Antibody edits at the surface of a RelE/ParE family toxin

The surface covered by this antibody consisted mainly of two helices and a short stretch of strand, with hydrophobic side chains lying beside a row of aspartates. It belonged to a Brevundimonas RelE/ParE family toxin from a type II toxin-antitoxin system. All structures and binding outcomes here were computed, and none was tested experimentally.

Target sequence: MSSKPIRQRPAAIDDHDAVVDYYLEQSGNGLATRFSAALKDAFERIGCNPGVGSRLVGDHCGLPGLRTWPVSGFPYLVCYFDTSDYIDVLRILHGARDLDALLADPPEGMDQA

Starting antibody Fv: VH: QVQLQESGPGLVKPSETLSLTCTVSGFSVGLFSKHWVRQAPGKGLEWLGVIYYDGSTYYNTPFTSRLTISVDTSKNQFSLKLSSVTAADTAVYYCARHYKNVISHWGQGTLVTVSS VL: EIVLTQSPDFQSVTPKEKVTITCRASQSVENYLHWYQQKPDQSPKLLIKHATTLVSGIPSRFSGSGSGTDFTLTINSLEAEDAATYYCQQDINTTATFGQGTKLEIK

Predicted starting complex, target first:
């Protein structure tokens, strides 16, 4: 079993930590643990098959190559690029609320790369 | 209530491996990014490395060949191993975690002296 | 890689005065710059996150400014309890670095 390594940008780490903090404050350890595990499962699926993510959001926002893949059982999307050597995870965004932020203020590094 | 507590030997002989454990209470150690930082007596803070919630590790450049950070979720702990120590590695060692996207929760620190 | 240089290394100041401490990054860290206070024999305490955001529970006399490469921590009316060493820290990428520290003494 081979998979492409996952690398997360600081903003994506921050996104995960914020979601965990939110669930811990609102619901306690159980939901926070489930979220973190579902995210790791999403990363494993993306690493094994980088093309699984939708390009729809990226094409719509003018961010060529950006893909999104859902965190199963949660309203969050992994936003990533498939590079030759690794999966570049930019953000982990709430599908209904945070896409407006992505459209208005593209993640750091997309404009520079 | 998140609490972090460093533990390990206070004295380590030169050339041996310094080994420290941070015990986390309040919630699962696997849920957040975890850091080690040290401070030599009378000196500034020196970031050593991080282990992210997904198990990936990144180390400060001078330590890449000597440092290992690992997690034991069954004991709710994460650990630091620093091989081939010298007197220059004498320091107070802190474990720490993110909260609200920044290193904000620190252990109280433990002094490790490297001496014959 | 990213070096943070603080100025001054040491400052002796009078209570009620305004104190300014600077942090200069060797390359842009955007707003991923944080400020810590450390009193003797204590763990560091976060004051300012993301350049300008005051952490809950920190007195309003503390403020942060700047972005990119040049950052400032300001204490507007110094109190005796503010005698400490102050550090900037960046984490724009997967790694972090601290500045060398600024020791603040009260006259």
């Amino acid at each position: 079993m081979s998979s492409k390594p996952i690398r997360q940008r600081p903003a994506a780490i921050d996104d995960h930590d914020a979601v965990v903090d939110y669930y811990l404050e609102q619901s306690g350890n159980g939901l926070a643990t489930r979220f973190s595990a579902a995210l790791k499962d999403a990363f494993e699926r993306i690493g094994c098959n980088p093309g699984v993510g939708s390009r729809l959001v990226g094409d719509h926002c003018g961010l060529p190559g950006l893909r999104t893949w859902p965190v199963s059982g949660f309203p969050y999307l992994v936003c990533y690029f498939d590079t030759s050597d690794y999966i570049d995870v930019l953000r982990i965004l709430h599908g209904a609320r945070d896409l407006d932020a992505l459209l208005a203020d593209p993640p750091e590094g997309m404009d520079q790369a | 209530q998140v609490q972090l507590q460093e533990s390990g030997p206070g004295l380590v002989k030169p050339s041996e491996t310094l080994s420290l454990t941070c015990t986390v209470s309040g919630f699962s150690v696997g849920l957040f990014s975890k850091h080690w930082v040290r401070q030599a007596p009378g000196k500034g803070l020196e970031w050593l490395g991080v282990i992210y919630y997904d198990g990936s590790t990144y180390y400060n450049t001078p330590f890449t060949s000597r440092l290992t950070i690992s997690v034991d979720t069954s004991k709710n702990q994460f650990s630091l191993k620093l091989s081939s120590v010298t007197a220059a590695d004498t320091a107070v060692y802190y474990c720490a975690r993110h909260y609200k996207n920044v290193i904000s929760h620190w252990g109280q620190g433990t002094l490790v002296t490297v001496s014959s | 890689e990213i070096v943070l240089t603080q100025s001054p290394d040491f400052q002796s100041v009078t209570p009620k005065e305004k104190v300014t401490i600077t942090c200069r990054a060797s390359q842009s860290v955007e707003n991923y710059l944080h400020w810590y206070q450390q009193k003797p024999d204590q763990s560091p305490k976060l004051l300012i996150k993301h350049a300008t955001t005051l952490v809950s529970g920190i007195p309003s006399r503390f403020s942060g400014s700047g972005s990119g490469t040049d950052f400032t921590l300001t204490i507007n009316s110094l109190e005796a309890e503010d005698a400490a060493t102050y550090y900037c820290q960046q984490d724009i990428n997967t790694t972090a670095t601290f500045g060398q520290g600024t020791k603040l003494e009260i006259k």

Numbering is sequential along each chain rather than by an antibody scheme. Initially, heavy-chain loop CDR-H1 lay against target Val20, Leu24, Ala32 and Thr33. CDR-H2 met target Gln8, Ile13, His16, Leu39 and Lys40, while CDR-H3 faced target Asp14, Asp21 and Glu25. Each candidate was compared with the parent sequence, meaning the best design up to that point.

1. Heavy-chain S33R with light-chain Y32N, T52S and I92Y would, if made, probably compromise binding severely. In the parent sequence, heavy-chain Ser33 grazed target Ile13 and Asp17, light-chain Ile92 grazed target Pro10, and the other two residues made no lasting contact. The candidate could not be placed reliably on the target, and no single edit could be blamed.

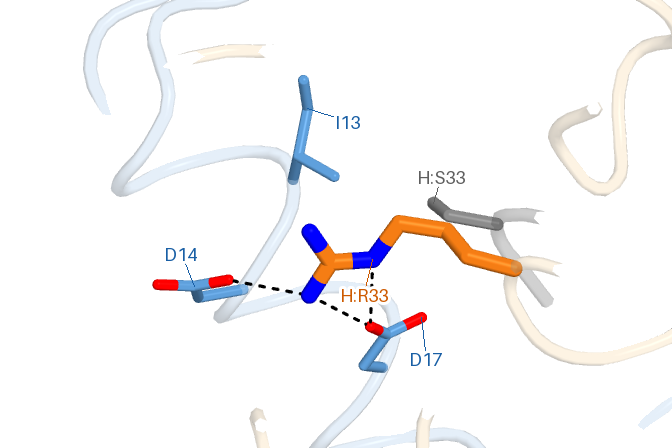
Heavy-chain S33R near target Ile13, Asp14 and Asp17, with the old side chain gray, the new one orange and target residues blue. Only one of the repeated predictions is pictured each time, with dashes for its possible hydrogen bonds; only those that persist from model to model count as bonds in the text.

2. The predicted effect of heavy-chain S33Y on binding was a reduction. The new CDR-H1 ring rested on target Ile13, but heavy-chain Tyr52 lost that same partner, and heavy-chain Tyr53 lost contacts with target Gln8 and Lys40. Despite gains elsewhere, the added bulk may have crowded CDR-H2.

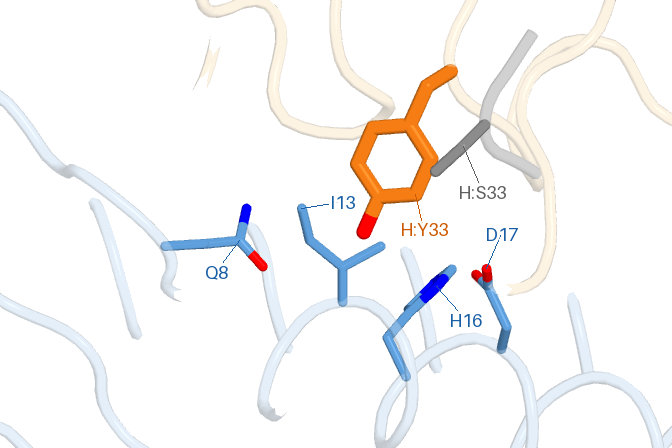
Heavy-chain S33Y with target Gln8, Ile13, His16 and Asp17.

3. For heavy-chain L31H, modelled binding was much lower. This CDR-H1 leucine had nestled against target Val20, Ala32 and Thr33, spanning both helices. Histidine gave no dependable bound structure, perhaps because a polar ring suited this largely nonpolar patch poorly.

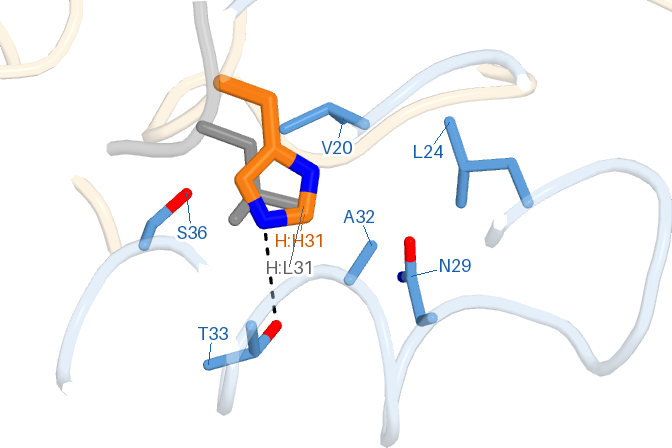
Heavy-chain L31H with target Val20, Leu24, Ala32 and Thr33.

4. Prediction placed heavy-chain N101G above the parent sequence, and the edit was carried forward. The CDR-H3 asparagine had leaned on target Asp14, which glycine only brushed. Heavy-chain Phe32 gained contact with target Val20, and heavy-chain Tyr99 switched its hydrogen bond from target Glu25 to Asp21, which lost its salt bridge to heavy-chain Arg97. Glycine's small size and backbone freedom may have let the loop settle better.

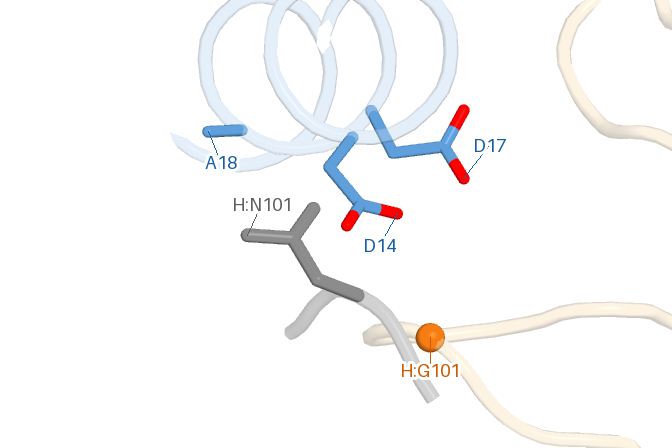
Heavy-chain N101G with target Asp14, Asp17 and Ala18.

5. After heavy-chain Y53R, computed binding deteriorated sharply. The CDR-H2 tyrosine had hydrogen-bonded to target Gln8 and lain against target His16, Leu39 and Phe43. Arginine left the binding geometry uncertain; a flexible, charged side chain was probably a poor replacement for a ring in this partly hydrophobic pocket.

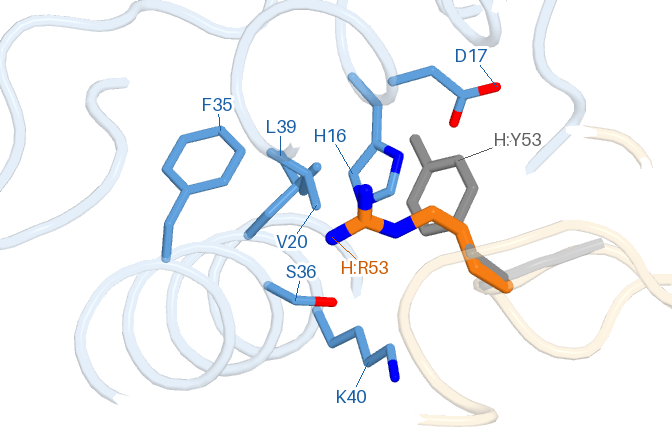
Heavy-chain Y53R, laid onto the earlier design's pose, with target His16, Leu39 and Lys40.

6. Heavy-chain Y52F was a predicted loss for binding. Both rings rested on target Ile13, and light-chain Thr94 even gained contact with target Pro10. The contacts did not explain why removing this CDR-H2 hydroxyl was costly.

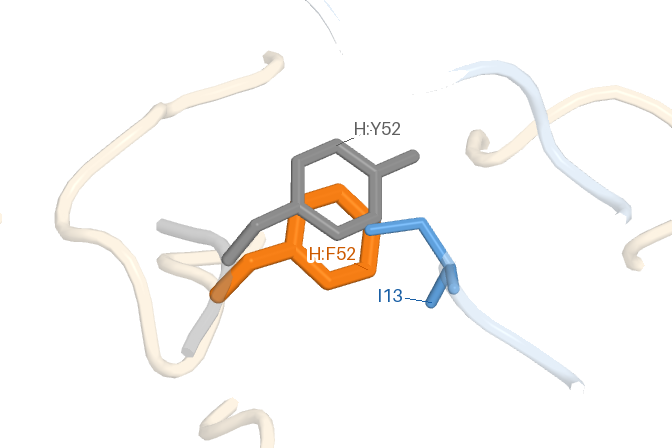
Heavy-chain Y52F beside target Ile13.

7. If heavy-chain L31F were made, binding would probably be greatly weakened. Leucine touched target Val20 and Ala32 in the parent sequence, and phenylalanine reached target Leu24 and Thr33 as well. Wider contact thus did not mean a better fit, possibly because a rigid ring matched the space less well than a branched chain.

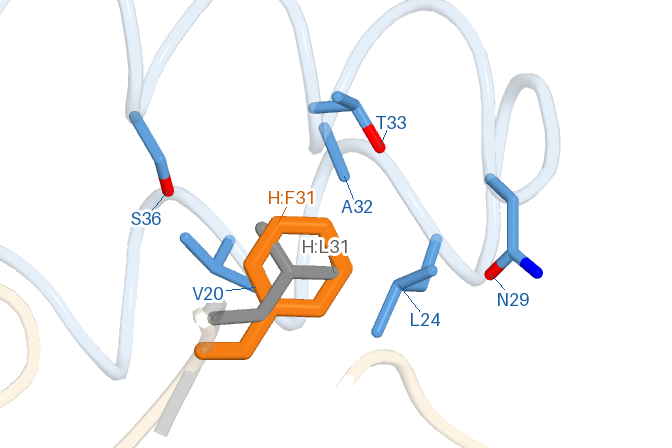
Heavy-chain L31F with target Val20, Leu24, Ala32 and Thr33.

8. The computed effect of heavy-chain Y53Q was a large reduction in binding, and no trustworthy complex emerged. Glutamine could in principle hydrogen-bond to target Gln8, but it lacked the broad face that tyrosine presented to target His16, Leu39 and Phe43. Like arginine, it pointed to a need for an aromatic ring.

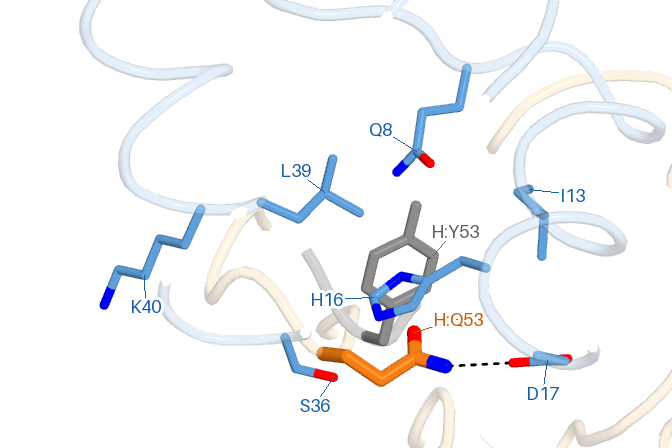
Heavy-chain Y53Q with target Gln8, His16, Leu39 and Lys40.

9. For heavy-chain L31Y, expected binding was far lower. The antibody's placement became uncertain, so no new contacts could be assigned. As with histidine and phenylalanine, a ring seemed ill suited to leucine's site against target Val20 and Ala32.

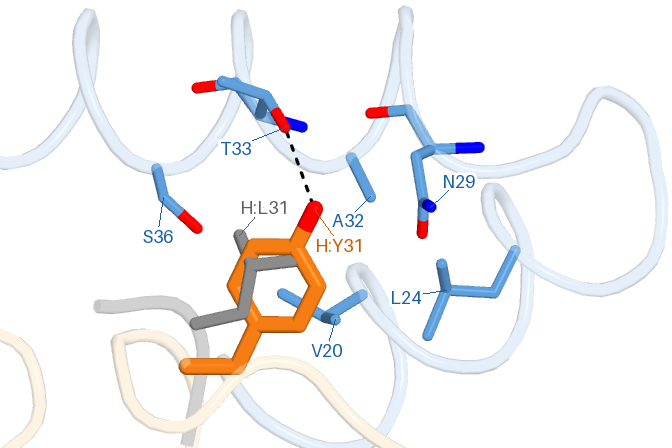
Heavy-chain L31Y with target Val20, Leu24, Ala32 and Thr33.

10. Modelling placed heavy-chain L31T far below the parent sequence. Threonine kept contact with target Val20 but lost target Ala32, and a new hydrogen bond from heavy-chain Ser28 to target Thr33 did not compensate. The shorter, more polar side chain apparently could not span the two helices.

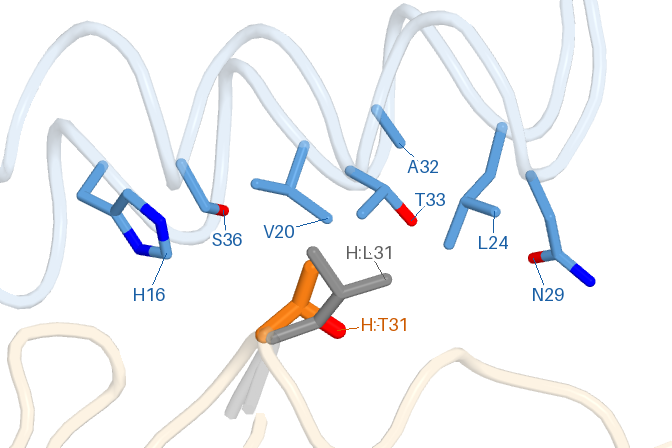
Heavy-chain L31T with target Val20, Ala32 and Thr33.

11. Predicted binding after heavy-chain Y53F deteriorated. Phenylalanine stayed against target His16, Leu39 and Phe43, but neither it nor heavy-chain Asp54 hydrogen-bonded to target Gln8. Light-chain Glu30 also came near the like-charged target Glu108. The loss was milder than with arginine or glutamine, suggesting that the ring did much of the work and the hydroxyl added to it.

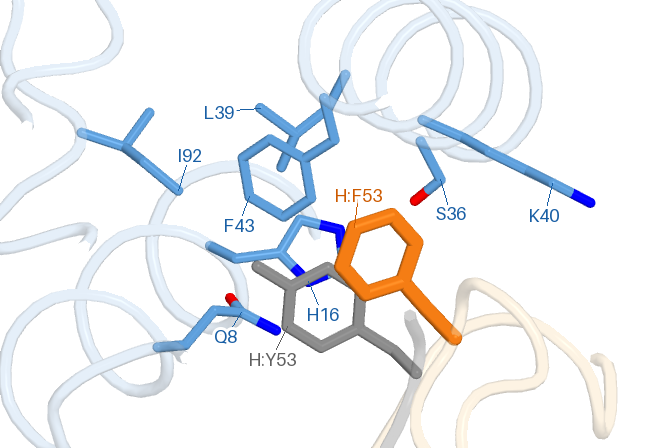
Heavy-chain Y53F with target Gln8, His16, Leu39 and Phe43.

12. Heavy-chain D54G was a loss for modelled binding. The CDR-H2 aspartate had hydrogen-bonded to target Gln8 and touched target Phe43, whereas glycine merely skimmed target Lys40. Heavy-chain Tyr53 also lost contact with target Phe43, so the aspartate may have helped position its neighbour.

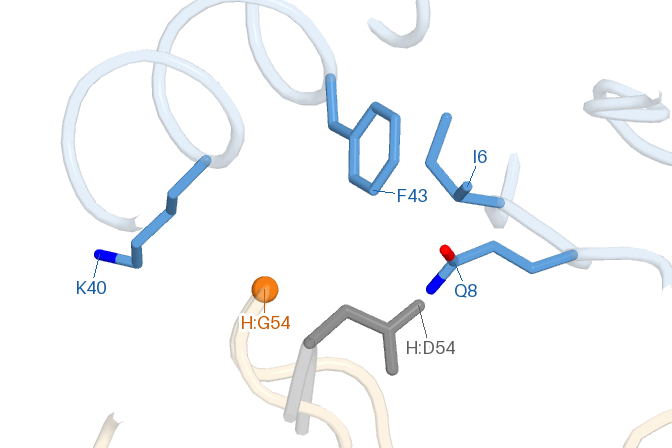
Heavy-chain D54G with target Gln8, Lys40 and Phe43.

13. If heavy-chain Y53W were made, binding would probably be greatly improved, and this edit joined the parent sequence. Tryptophan kept the hydrogen bond to target Gln8 and the contacts with target His16, Leu39 and Phe43. Packing replaced the backbone hydrogen bond to target Lys40, and heavy-chain Ser28 gained a hydrogen bond to target Asn29. The indole plausibly filled the pocket more fully while still offering a hydrogen-bond donor.

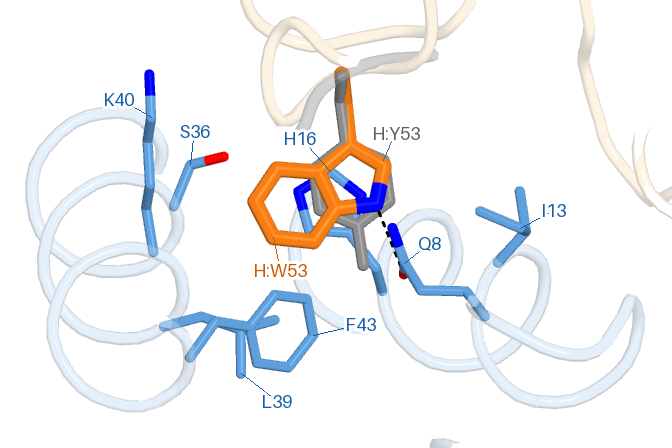
Heavy-chain Y53W with target Gln8, His16, Leu39, Lys40 and Phe43.

14. The combined effect of heavy-chain S28D, G30E, V102A and S104D was a predicted improvement in binding, and all four were kept. Heavy-chain Asp28 preserved the hydrogen bond to target Asn29, and heavy-chain Glu30 newly brushed target Thr33 and Ser36. The two CDR-H3 positions had no persistent target contact before or after. Heavy-chain Phe27, Asp54 and Tyr99 gained packing against target Leu24, Phe43 and Asp17, respectively, while heavy-chain Phe32 lost contacts. The benefit may have been indirect and could not be assigned to one edit.

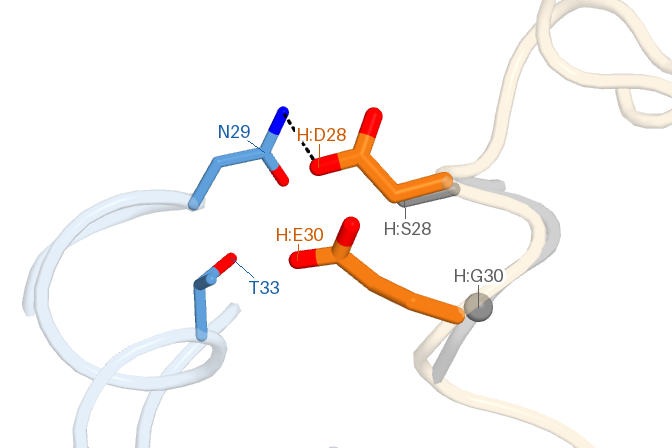
Heavy-chain S28D and G30E with target Asn29 and Thr33.

15. For heavy-chain D28N, D54N, H98N and G101N together, computed binding was lower. Heavy-chain Asn28 lost the hydrogen bond to target Asn29, while heavy-chain positions 54 and 98 kept their contacts. Heavy-chain Asn101 added contacts with target Pro10 and Ile13, but heavy-chain Tyr99 lost its bond to the backbone of target Asp21. Reversing the earlier glycine edit may have contributed, although this candidate did not isolate it.

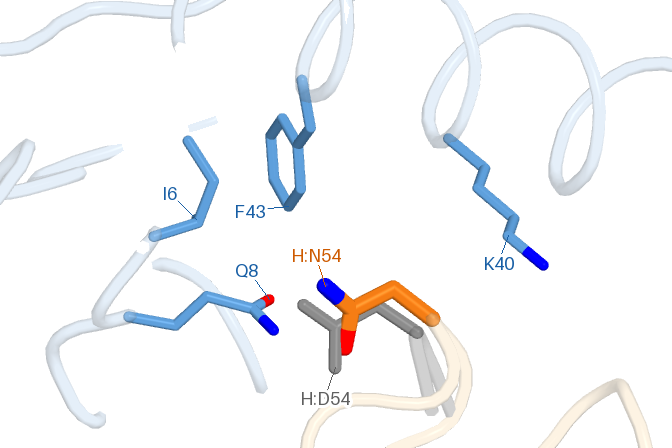
Heavy-chain D54N with target Gln8, Lys40 and Phe43.

16. Prediction placed heavy-chain G101R far below the parent sequence. Arginine kept glycine's backbone hydrogen bond to target Asp14 and added a salt bridge. However, light-chain His50 lost its hydrogen bond to that aspartate, and heavy-chain Lys100 lost packing against target Asp17. Accommodating the long side chain apparently cost more than the charge pairing returned.

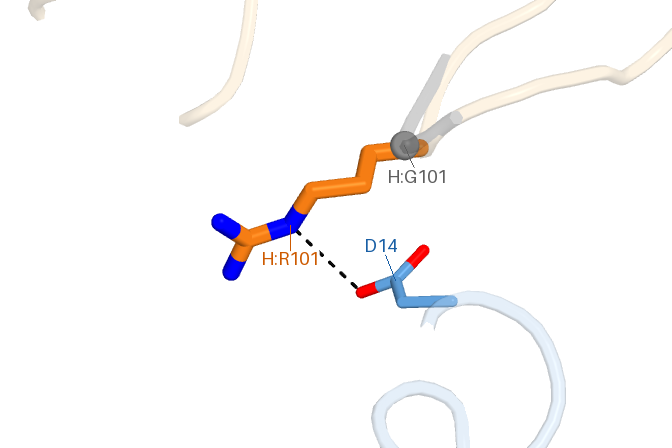
Heavy-chain G101R beside target Asp14.

17. After heavy-chain S33R, D54R and Y99R with light-chain I92L, modelled binding deteriorated greatly. Heavy-chain Arg33 pressed on target Ile13, heavy-chain Arg54 kept a hydrogen bond to target Gln8, and heavy-chain Arg99 traded tyrosine's packing for a salt bridge with target Asp21. Light-chain position 92 still only grazed target Pro10. Heavy-chain Trp53 lost its hold on target Gln8, and heavy-chain Asp28 its bond to target Asn29. These disruptions may have outweighed the gains, though no edit could be singled out.

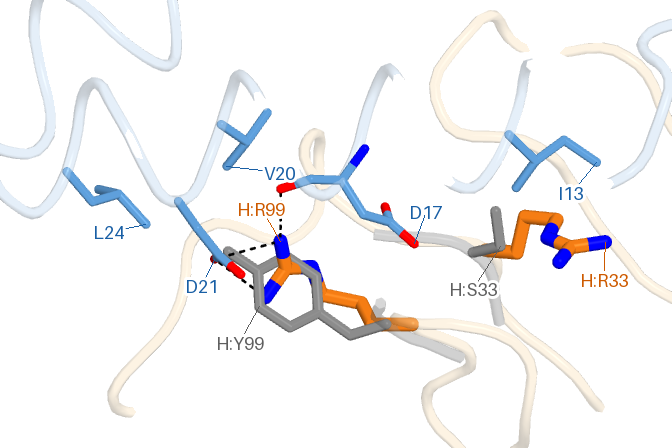
Heavy-chain Y99R and S33R with target Ile13, Asp17 and Asp21.

18. Heavy-chain L31I, Y58W and G101R with light-chain Y32P amounted to a large predicted loss for binding. Heavy-chain Ile31 kept leucine's partners, heavy-chain Trp58 rested on target Arg7, and heavy-chain Arg101 paired with target Asp14. The light-chain proline lost tyrosine's contact with target Pro10, and the antibody shifted on the target. Heavy-chain G101R had been harmful alone, but the share of each edit here remained unresolved.

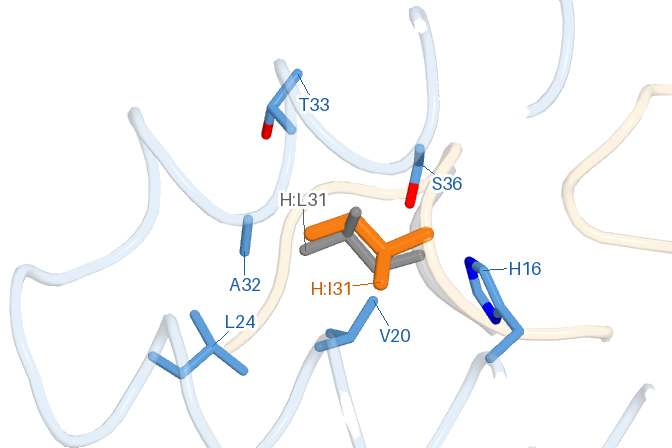
Heavy-chain L31I with target Val20, Leu24, Ala32 and Thr33.

The best design overall was candidate 14, carrying heavy-chain S28D, G30E, Y53W, N101G, V102A and S104D with an unchanged light chain. Its predicted binding was far better than that of the start, and its interface was modelled with confidence.

Final antibody Fv: VH: QVQLQESGPGLVKPSETLSLTCTVSGFDVELFSKHWVRQAPGKGLEWLGVIYWDGSTYYNTPFTSRLTISVDTSKNQFSLKLSSVTAADTAVYYCARHYKGAIDHWGQGTLVTVSS VL: EIVLTQSPDFQSVTPKEKVTITCRASQSVENYLHWYQQKPDQSPKLLIKHATTLVSGIPSRFSGSGSGTDFTLTINSLEAEDAATYYCQQDINTTATFGQGTKLEIK

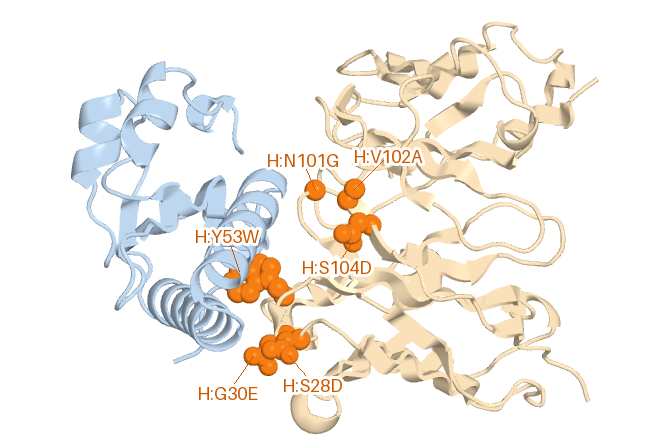
The whole final complex, with the target pale blue, the antibody pale orange and side chains that differ from the start as orange spheres.

The predictions favored a large aromatic side chain with a hydrogen-bond donor at heavy-chain position 53, best supplied by tryptophan, against target Gln8, His16, Leu39, Lys40 and Phe43. Beside it, they preferred heavy-chain Tyr52 to phenylalanine on target Ile13, and heavy-chain Asp54 to glycine at target Gln8. They also favored a medium-sized aliphatic side chain, leucine, at heavy-chain position 31 against target Val20 and Ala32, and glycine at heavy-chain position 101 beside target Asp14.

In the favored interface, heavy-chain Tyr99 and Lys100 engaged target Asp17 and Asp21, heavy-chain Phe27 and Asp28 met target Leu24 and Asn29, and light-chain Tyr32 and His50 met target Pro10 and Asp14, although none of these positions was varied alone. On the heavy chain, the predictions argued against rings or threonine at position 31, bulk at 33, nonaromatic residues at 53, and arginine at 101, even with a target aspartate within its reach.